The target is the XisI protein from Cyanophyceae.

Target sequence: MEKLEKYRQVIRQLLTKIAAVGYSEPNSDVECQFICDTQNDHYQLLDIGWEGFNRIYNCFIHIDIKDGKIWIQQNMTEDDLADELVKMGVEKEDIILGLHAPYKRPYTGYGVA

Starting minibinder: SEELRRALAQFRKAVRFIMGELNKKYANDQEKFEEQGDEVLAILQRLREQVRRAGGSVEMARLAVAKLREILRAIR

In silico complex, binder last:
């Protein structure tokens, strides 16, 4: 399997698992959506809806593939997504912590763009 | 086990909602977002440890969810 297609599969598997874990309360007007654009390699998990009078619209995970590297752009969970990707066979140098400012990335132990 | 799994799923959901509210509230103040986020994550770590020490007790997990919902309400 080519590396790019492997990375696409790994991202989809990881995000599908995360999306499946949280069954909401039966009366919840909030749903979790997995938005997957494999043409441009944008992958998002978001919560959308209403909790009482509070509007919920929150992209809590955003991952891109750019030039063969996996960019973690957003993570509002307690999961260490980079570590999970490594456990699933992604090379550390191919993971970019895009949620950190560029000058911080050389010190993360992951890749730099 | 099913009941515990549901409670832990609710725990994870509450964490996402709290972090999302903090991100909205401090969208242009990264320092304040980090300060508030770090305080919430410290509470989260203590709550998860309490559930783990209680052997994954459903009652402890539900109490942890209730605490996180109080925090969320306070932020809103």

Nothing here was tested at the bench: all structures and changes in binding are a model's predictions.

## Candidate 1

With R16→N + F17→N in the binder's first helix, computed binding goes down. In the starting design, which remains the template, R16 forms a salt bridge with target D47, and F17 rests against target V30, E51 and I56. The candidate cannot be placed reliably, probably because two short, neutral amides supply neither the charge nor the nonpolar surface of the originals.

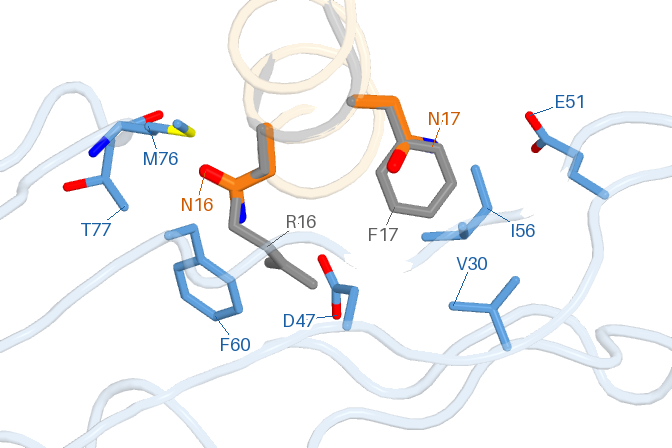
R16→N + F17→N laid onto the starting pose, with old side chains gray, new ones orange and target residues, including D47, E51 and I56, blue. The close-ups each come from a single predicted structure, whose polar contacts are dashed; the text counts only contacts that most of the models share.

## Candidate 2

R12→K + M19→F, also in helix 1, raises computed binding. Lysine keeps the arginine's salt bridges to target E78 and D79 and adds contact with target V21, while phenylalanine takes over the methionine's place against target M76. Binder K13 loses its hydrogen bond to target S28. Either substitution could be responsible for the gain, and both pass into the new template.

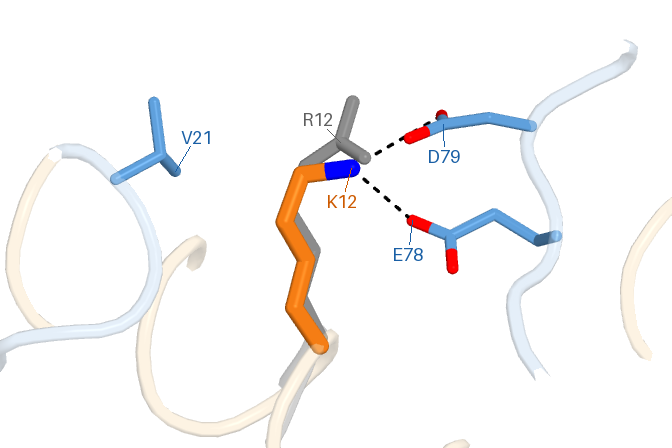
R12→K beside target V21, E78 and D79.

## Candidate 3

F17→R leaves computed binding about the same. Arginine gives up the ring's contact with target V30, but still lies along target E51 and I56 and forms salt bridges with D47 and E51. Losses elsewhere, including the bridge from binder R69 to target E51, may cancel the benefit. The template keeps F17.

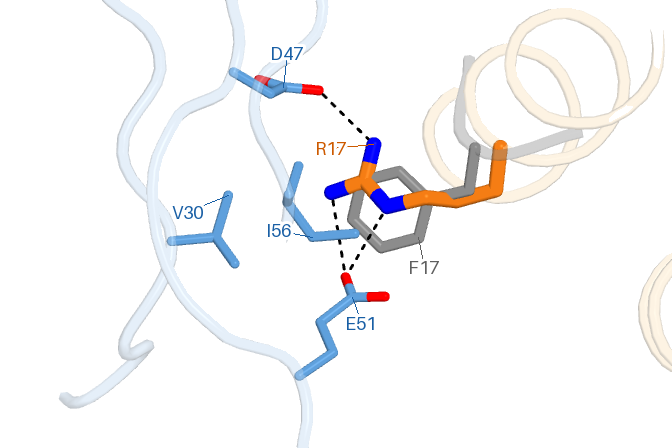
F17→R among target V30, D47, E51 and I56.

## Candidate 4

In helix 2, E34→R + L41→F sends computed binding down. Binder position 34 trades a salt bridge with target K104 for a hydrogen bond to the backbone of target L99, and F41 meets target E78 more fully than leucine does. Putting a positive charge near a lysine is a plausible cost, though the pair does not isolate it. Neither substitution is kept.

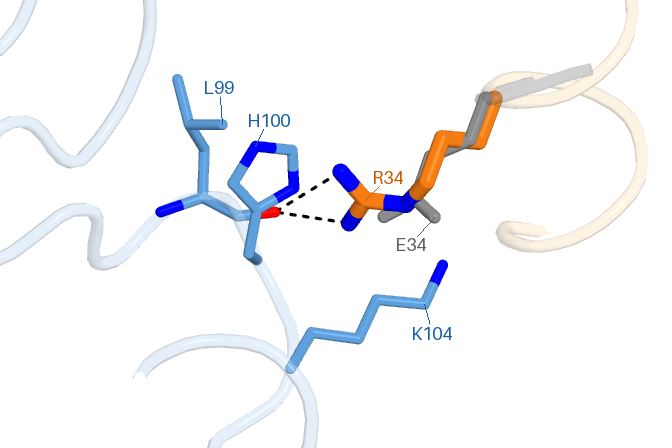
E34→R near target L99, H100 and K104.

## Candidate 5

With V15→L + F19→V + L72→Q, computed binding falls sharply, and the model finds no dependable arrangement of the complex. In the template, V15 contacts target T77, F19 contacts target M76, and L72 in helix 3 only grazes target E51. Valine may be too short to reach M76, or glutamine may disturb the binder's own packing. The template stands.

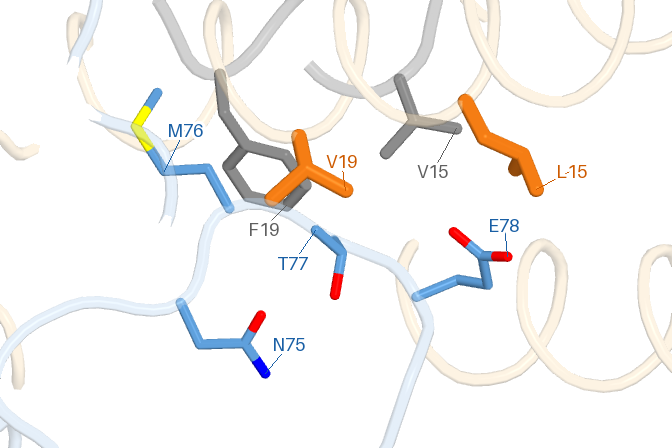
V15→L + F19→V beside target M76, T77 and E78.

## Candidate 6

R48→H + R76→E lowers computed binding. In helix 2, the shorter histidine scarcely reaches target E78. At the binder's C terminus, glutamate loses the arginine's salt bridge to target E51 and its contact with N54, and binder R69 also lets go of E51. Removing positive charge opposite acidic residues is the likely problem, and the pair is discarded.

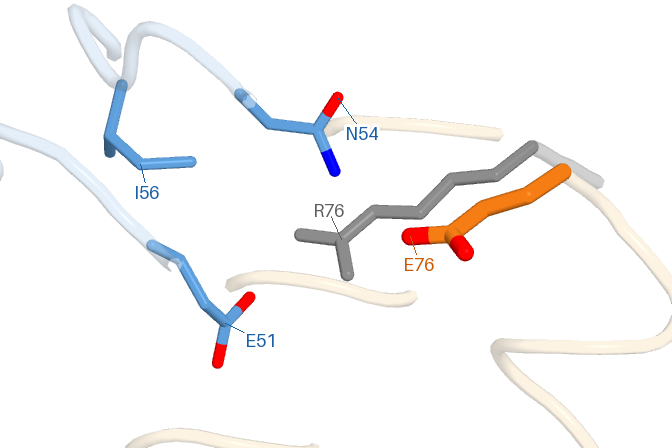
R76→E near target E51, N54 and I56.

## Candidate 7

After L8→F + K12→I in helix 1, computed binding is essentially unchanged. Neither residue at binder position 8 makes lasting contact with the target. Isoleucine at 12 still touches target V21 but cannot form the salt bridges to E78 and D79, which suggests that they are dispensable here. The template stays as it is.

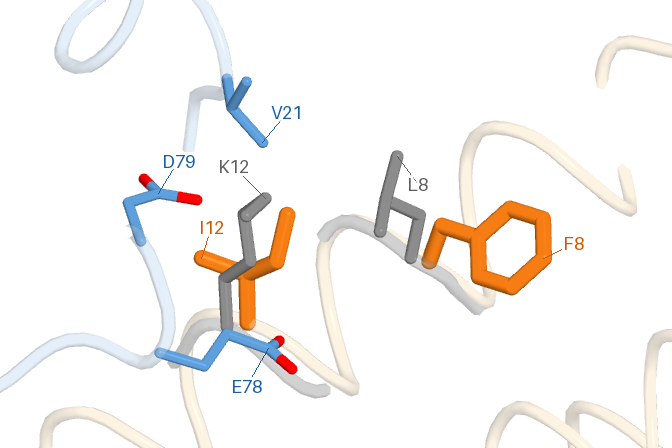
L8→F + K12→I with target V21, E78 and D79.

## Candidate 8

Combining K12→Y + F17→R + E34→D brings computed binding down. R17 again pairs with target D47 and E51, but Y12 retains only target V21, and D34, one carbon shorter than glutamate, no longer reaches target K104. Since F17→R alone is neutral, the lost salt bridges at 12 and 34 are the more natural suspects, perhaps in combination. The set is not adopted.

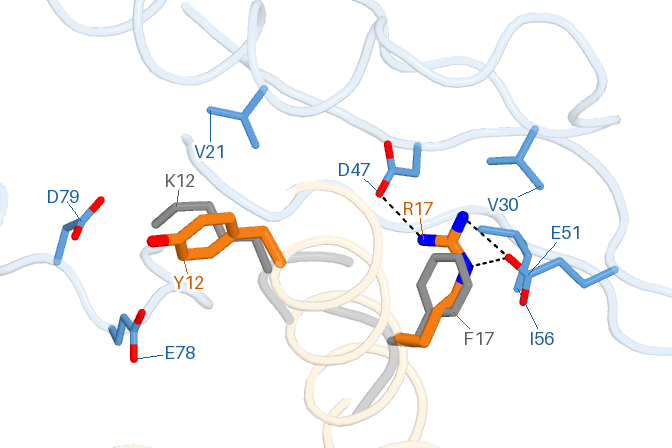
K12→Y + F17→R with target V21, D47, E51, E78 and D79.

## Candidate 9

L8→F + N23→V + L44→K produces a large drop in computed binding, with no trustworthy pose to inspect. In the template, which is retained, N23 in helix 1 lies against target M76, L44 in helix 2 brushes target E78, and L8 has no regular target partner. Valine suits helices poorly, and lysine might disrupt packing between them, but the contacts do not identify a cause.

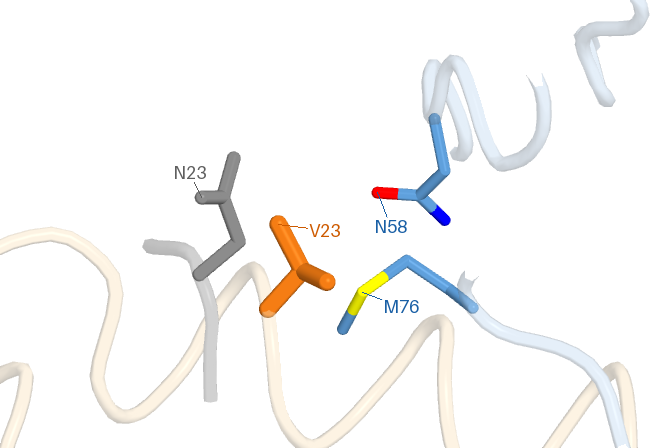
N23→V near target N58 and M76.

## Candidate 10

With A9→L + K24→H in helix 1, computed binding declines. Leucine settles against target V21, which alanine only skims, while histidine loses the lysine's faint contact with target R55. These small changes do not explain the decline, and the template keeps both original residues.

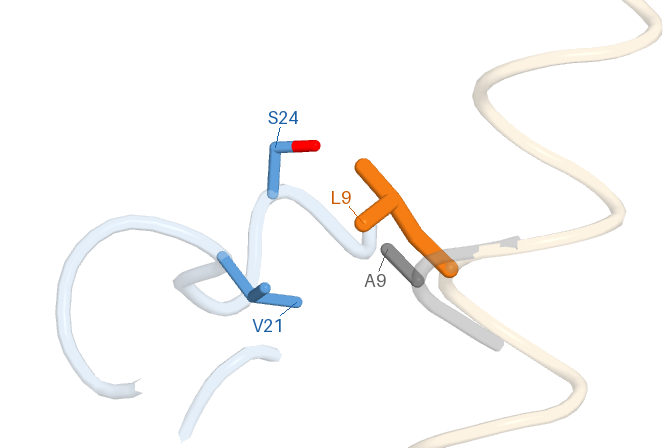
A9→L beside target V21 and S24.

## Candidate 11

For F17→R + N23→R + R48→K, computed binding goes up. R17 forms its salt bridges to target D47 and E51, while R23 and K48 preserve contact with target M76 and E78, respectively. Binder E31 gains a hydrogen bond to target Y103, although binder R69 and R76 lose their bridges to E51. Because F17→R alone is neutral, the gain probably needs at least one of its companions. This becomes the template.

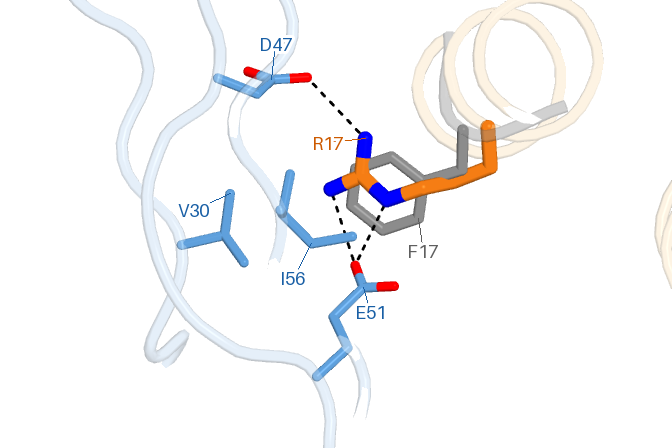
F17→R facing target V30, D47, E51 and I56.

## Candidate 12

The single substitution R17→Y takes computed binding down. Tyrosine still touches target E51 but loses I56 and the salt bridges to D47 and E51, and a restored bridge from binder R76 to E51 does not make up the difference. Phenylalanine and arginine both reach target I56, so that nonpolar contact may matter alongside charge. R17 stays.

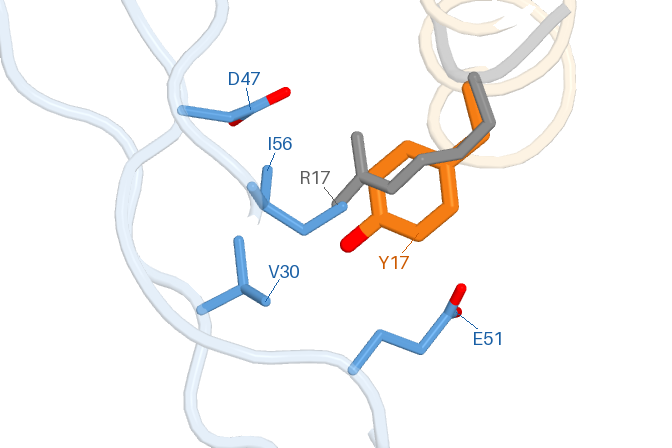
R17→Y among target V30, D47, E51 and I56.

## Candidate 13

With F11→R in helix 1, computed binding rises. Phenylalanine merely leans on target E78, whereas arginine forms a salt bridge with it, and a positive group is presumably a better neighbor for a carboxylate than a nonpolar ring. Elsewhere, binder R76 gains contact with target N54 and binder V15 loses target T77. The gain belongs to this one substitution, which joins the template.

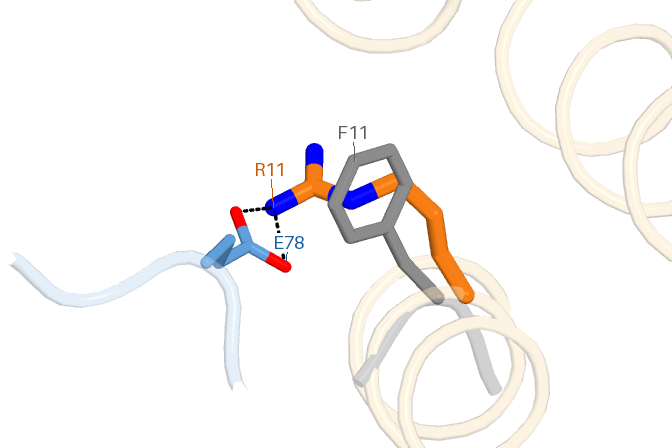
F11→R beside target E78.

## Candidate 14

L44→R + R76→N drives computed binding far down. R44 adds a salt bridge to the leucine's contact with target E78, but binder K12 loses its own bridge there. N76 fails to hold target N54, and binder R17 no longer lies along target E51. Basic side chains may now be competing for E78, or the binder's fold may need leucine at 44. The template is unchanged.

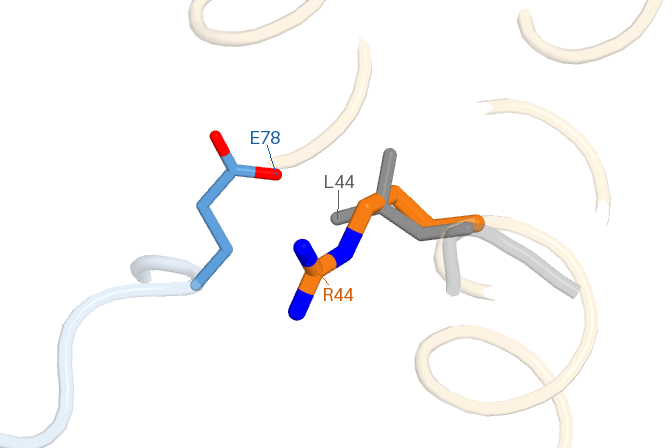
L44→R beside target E78.

## Candidate 15

On making E34→T, computed binding holds roughly steady. Threonine loses both the hydrogen bond to target H100 and the salt bridge to target K104, so these appear to contribute little in this template, which keeps E34. The result also cautions against blaming position 34 alone for candidates 4 and 8.

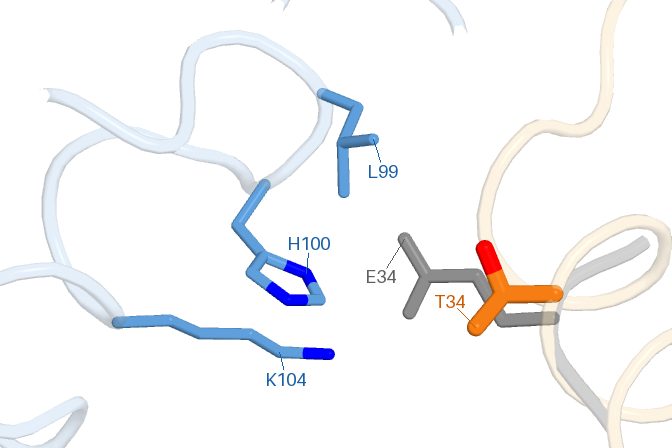
E34→T near target L99, H100 and K104.

## Candidate 16

The reversion F19→M makes little difference to computed binding. Both side chains sit against target M76, and binder R16 regains contact with target T77. A sizable nonpolar residue seems sufficient at 19, with or without a ring. F19 remains in the template.

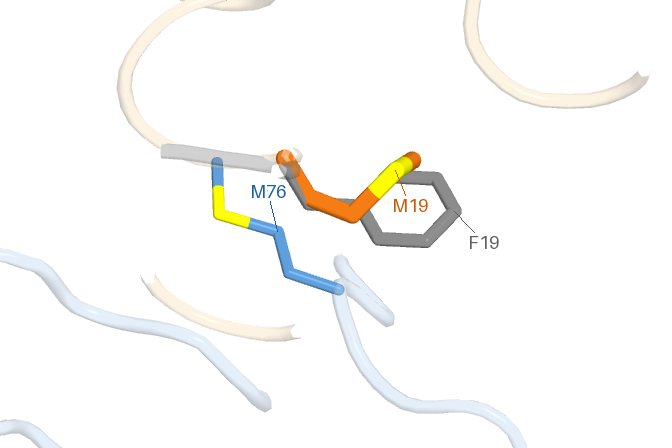
F19→M against target M76.

## Candidate 17

With K13→H + V15→R + F19→Y, computed binding drops steeply. Binder position 13 stays peripheral and Y19 still meets target M76. Where valine makes only light contact, R15 reaches target E78 and hydrogen-bonds to the backbone of T77. Meanwhile, binder K12, E31 and E34 lose polar links to target E78, Y103 and H100, respectively. Extra bulk at 15 may unseat the wider interface, and the set is dropped.

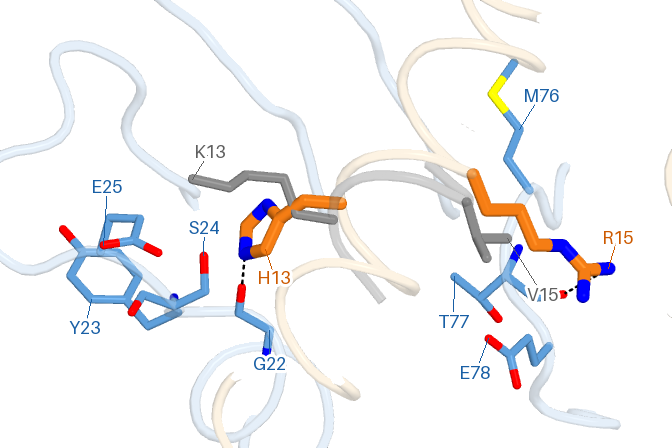
K13→H + V15→R with target G22, Y23, T77 and E78.

## Candidate 18

V15→Y + R16→Y greatly reduces computed binding. Y15 spreads across target M76, T77 and E78, and Y16 replaces the salt bridge to target D47 with hydrogen bonds to D47 and N58. The binder shifts, and its K12 and R17 lose their bridges to target E78 and D47, respectively. The rings seem to win local contact at the expense of the overall fit, so the template stands.

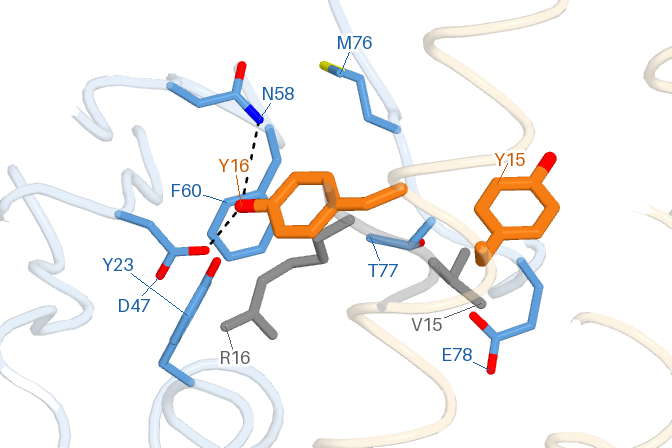
V15→Y + R16→Y with target D47, N58, F60, M76, T77 and E78.

## Candidate 19

Q10→N + K12→R leaves computed binding about level. Either amide at binder position 10, in helix 1, only brushes target E25. R12 keeps the lysine's contacts with target V21 and E78 and adds a salt bridge to D79. As in candidate 7, salt bridges from this position seem to count for little. Neither substitution is carried forward.

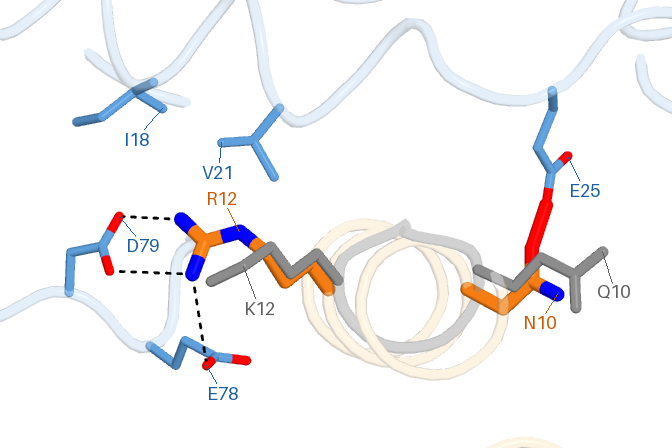
Q10→N + K12→R with target V21, E25, E78 and D79.

## The final design

Candidate 13 is the best overall, with computed binding far above that of the start. It carries F11→R + R12→K + F17→R + M19→F + N23→R + R48→K.

Final sequence: SEELRRALAQRKKAVRRIFGELRKKYANDQEKFEEQGDEVLAILQRLKEQVRRAGGSVEMARLAVAKLREILRAIR

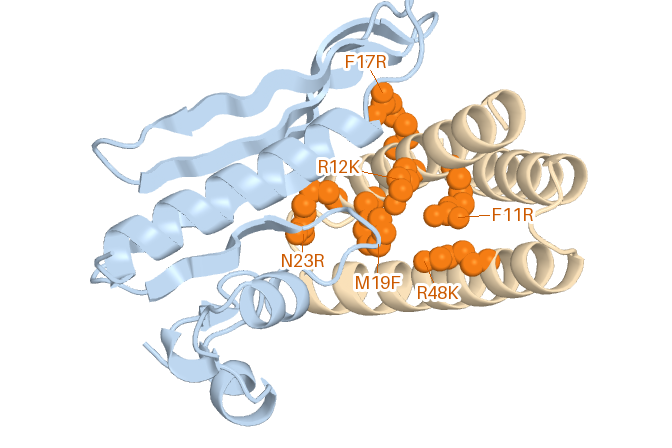
The final complex, with the target pale blue, the binder pale orange and side chains that differ from the start as orange spheres.

The predictions favor a binder that presents long, basic side chains to two acidic sites. Binder R16 and R17 serve the site formed by target D47 and E51, while also lying against target F60 and I56, respectively. At 17, phenylalanine is a workable alternative in an earlier template, whereas tyrosine does worse than arginine. Binder R11, K12 and K48 surround target E78, with the clearest evidence for arginine at 11 and more latitude at 12. Target M76 is covered by binder R23 and by phenylalanine or methionine at 19. The contacts of binder E34 appear optional.

The predictions disfavor replacing R16, enlarging V15, putting a positive charge in place of L44, and stripping positive charge from 48 and 76, although each warning rests on combined substitutions. A new contact is best judged together with the contacts it displaces, since several candidates add one and still lose computed binding.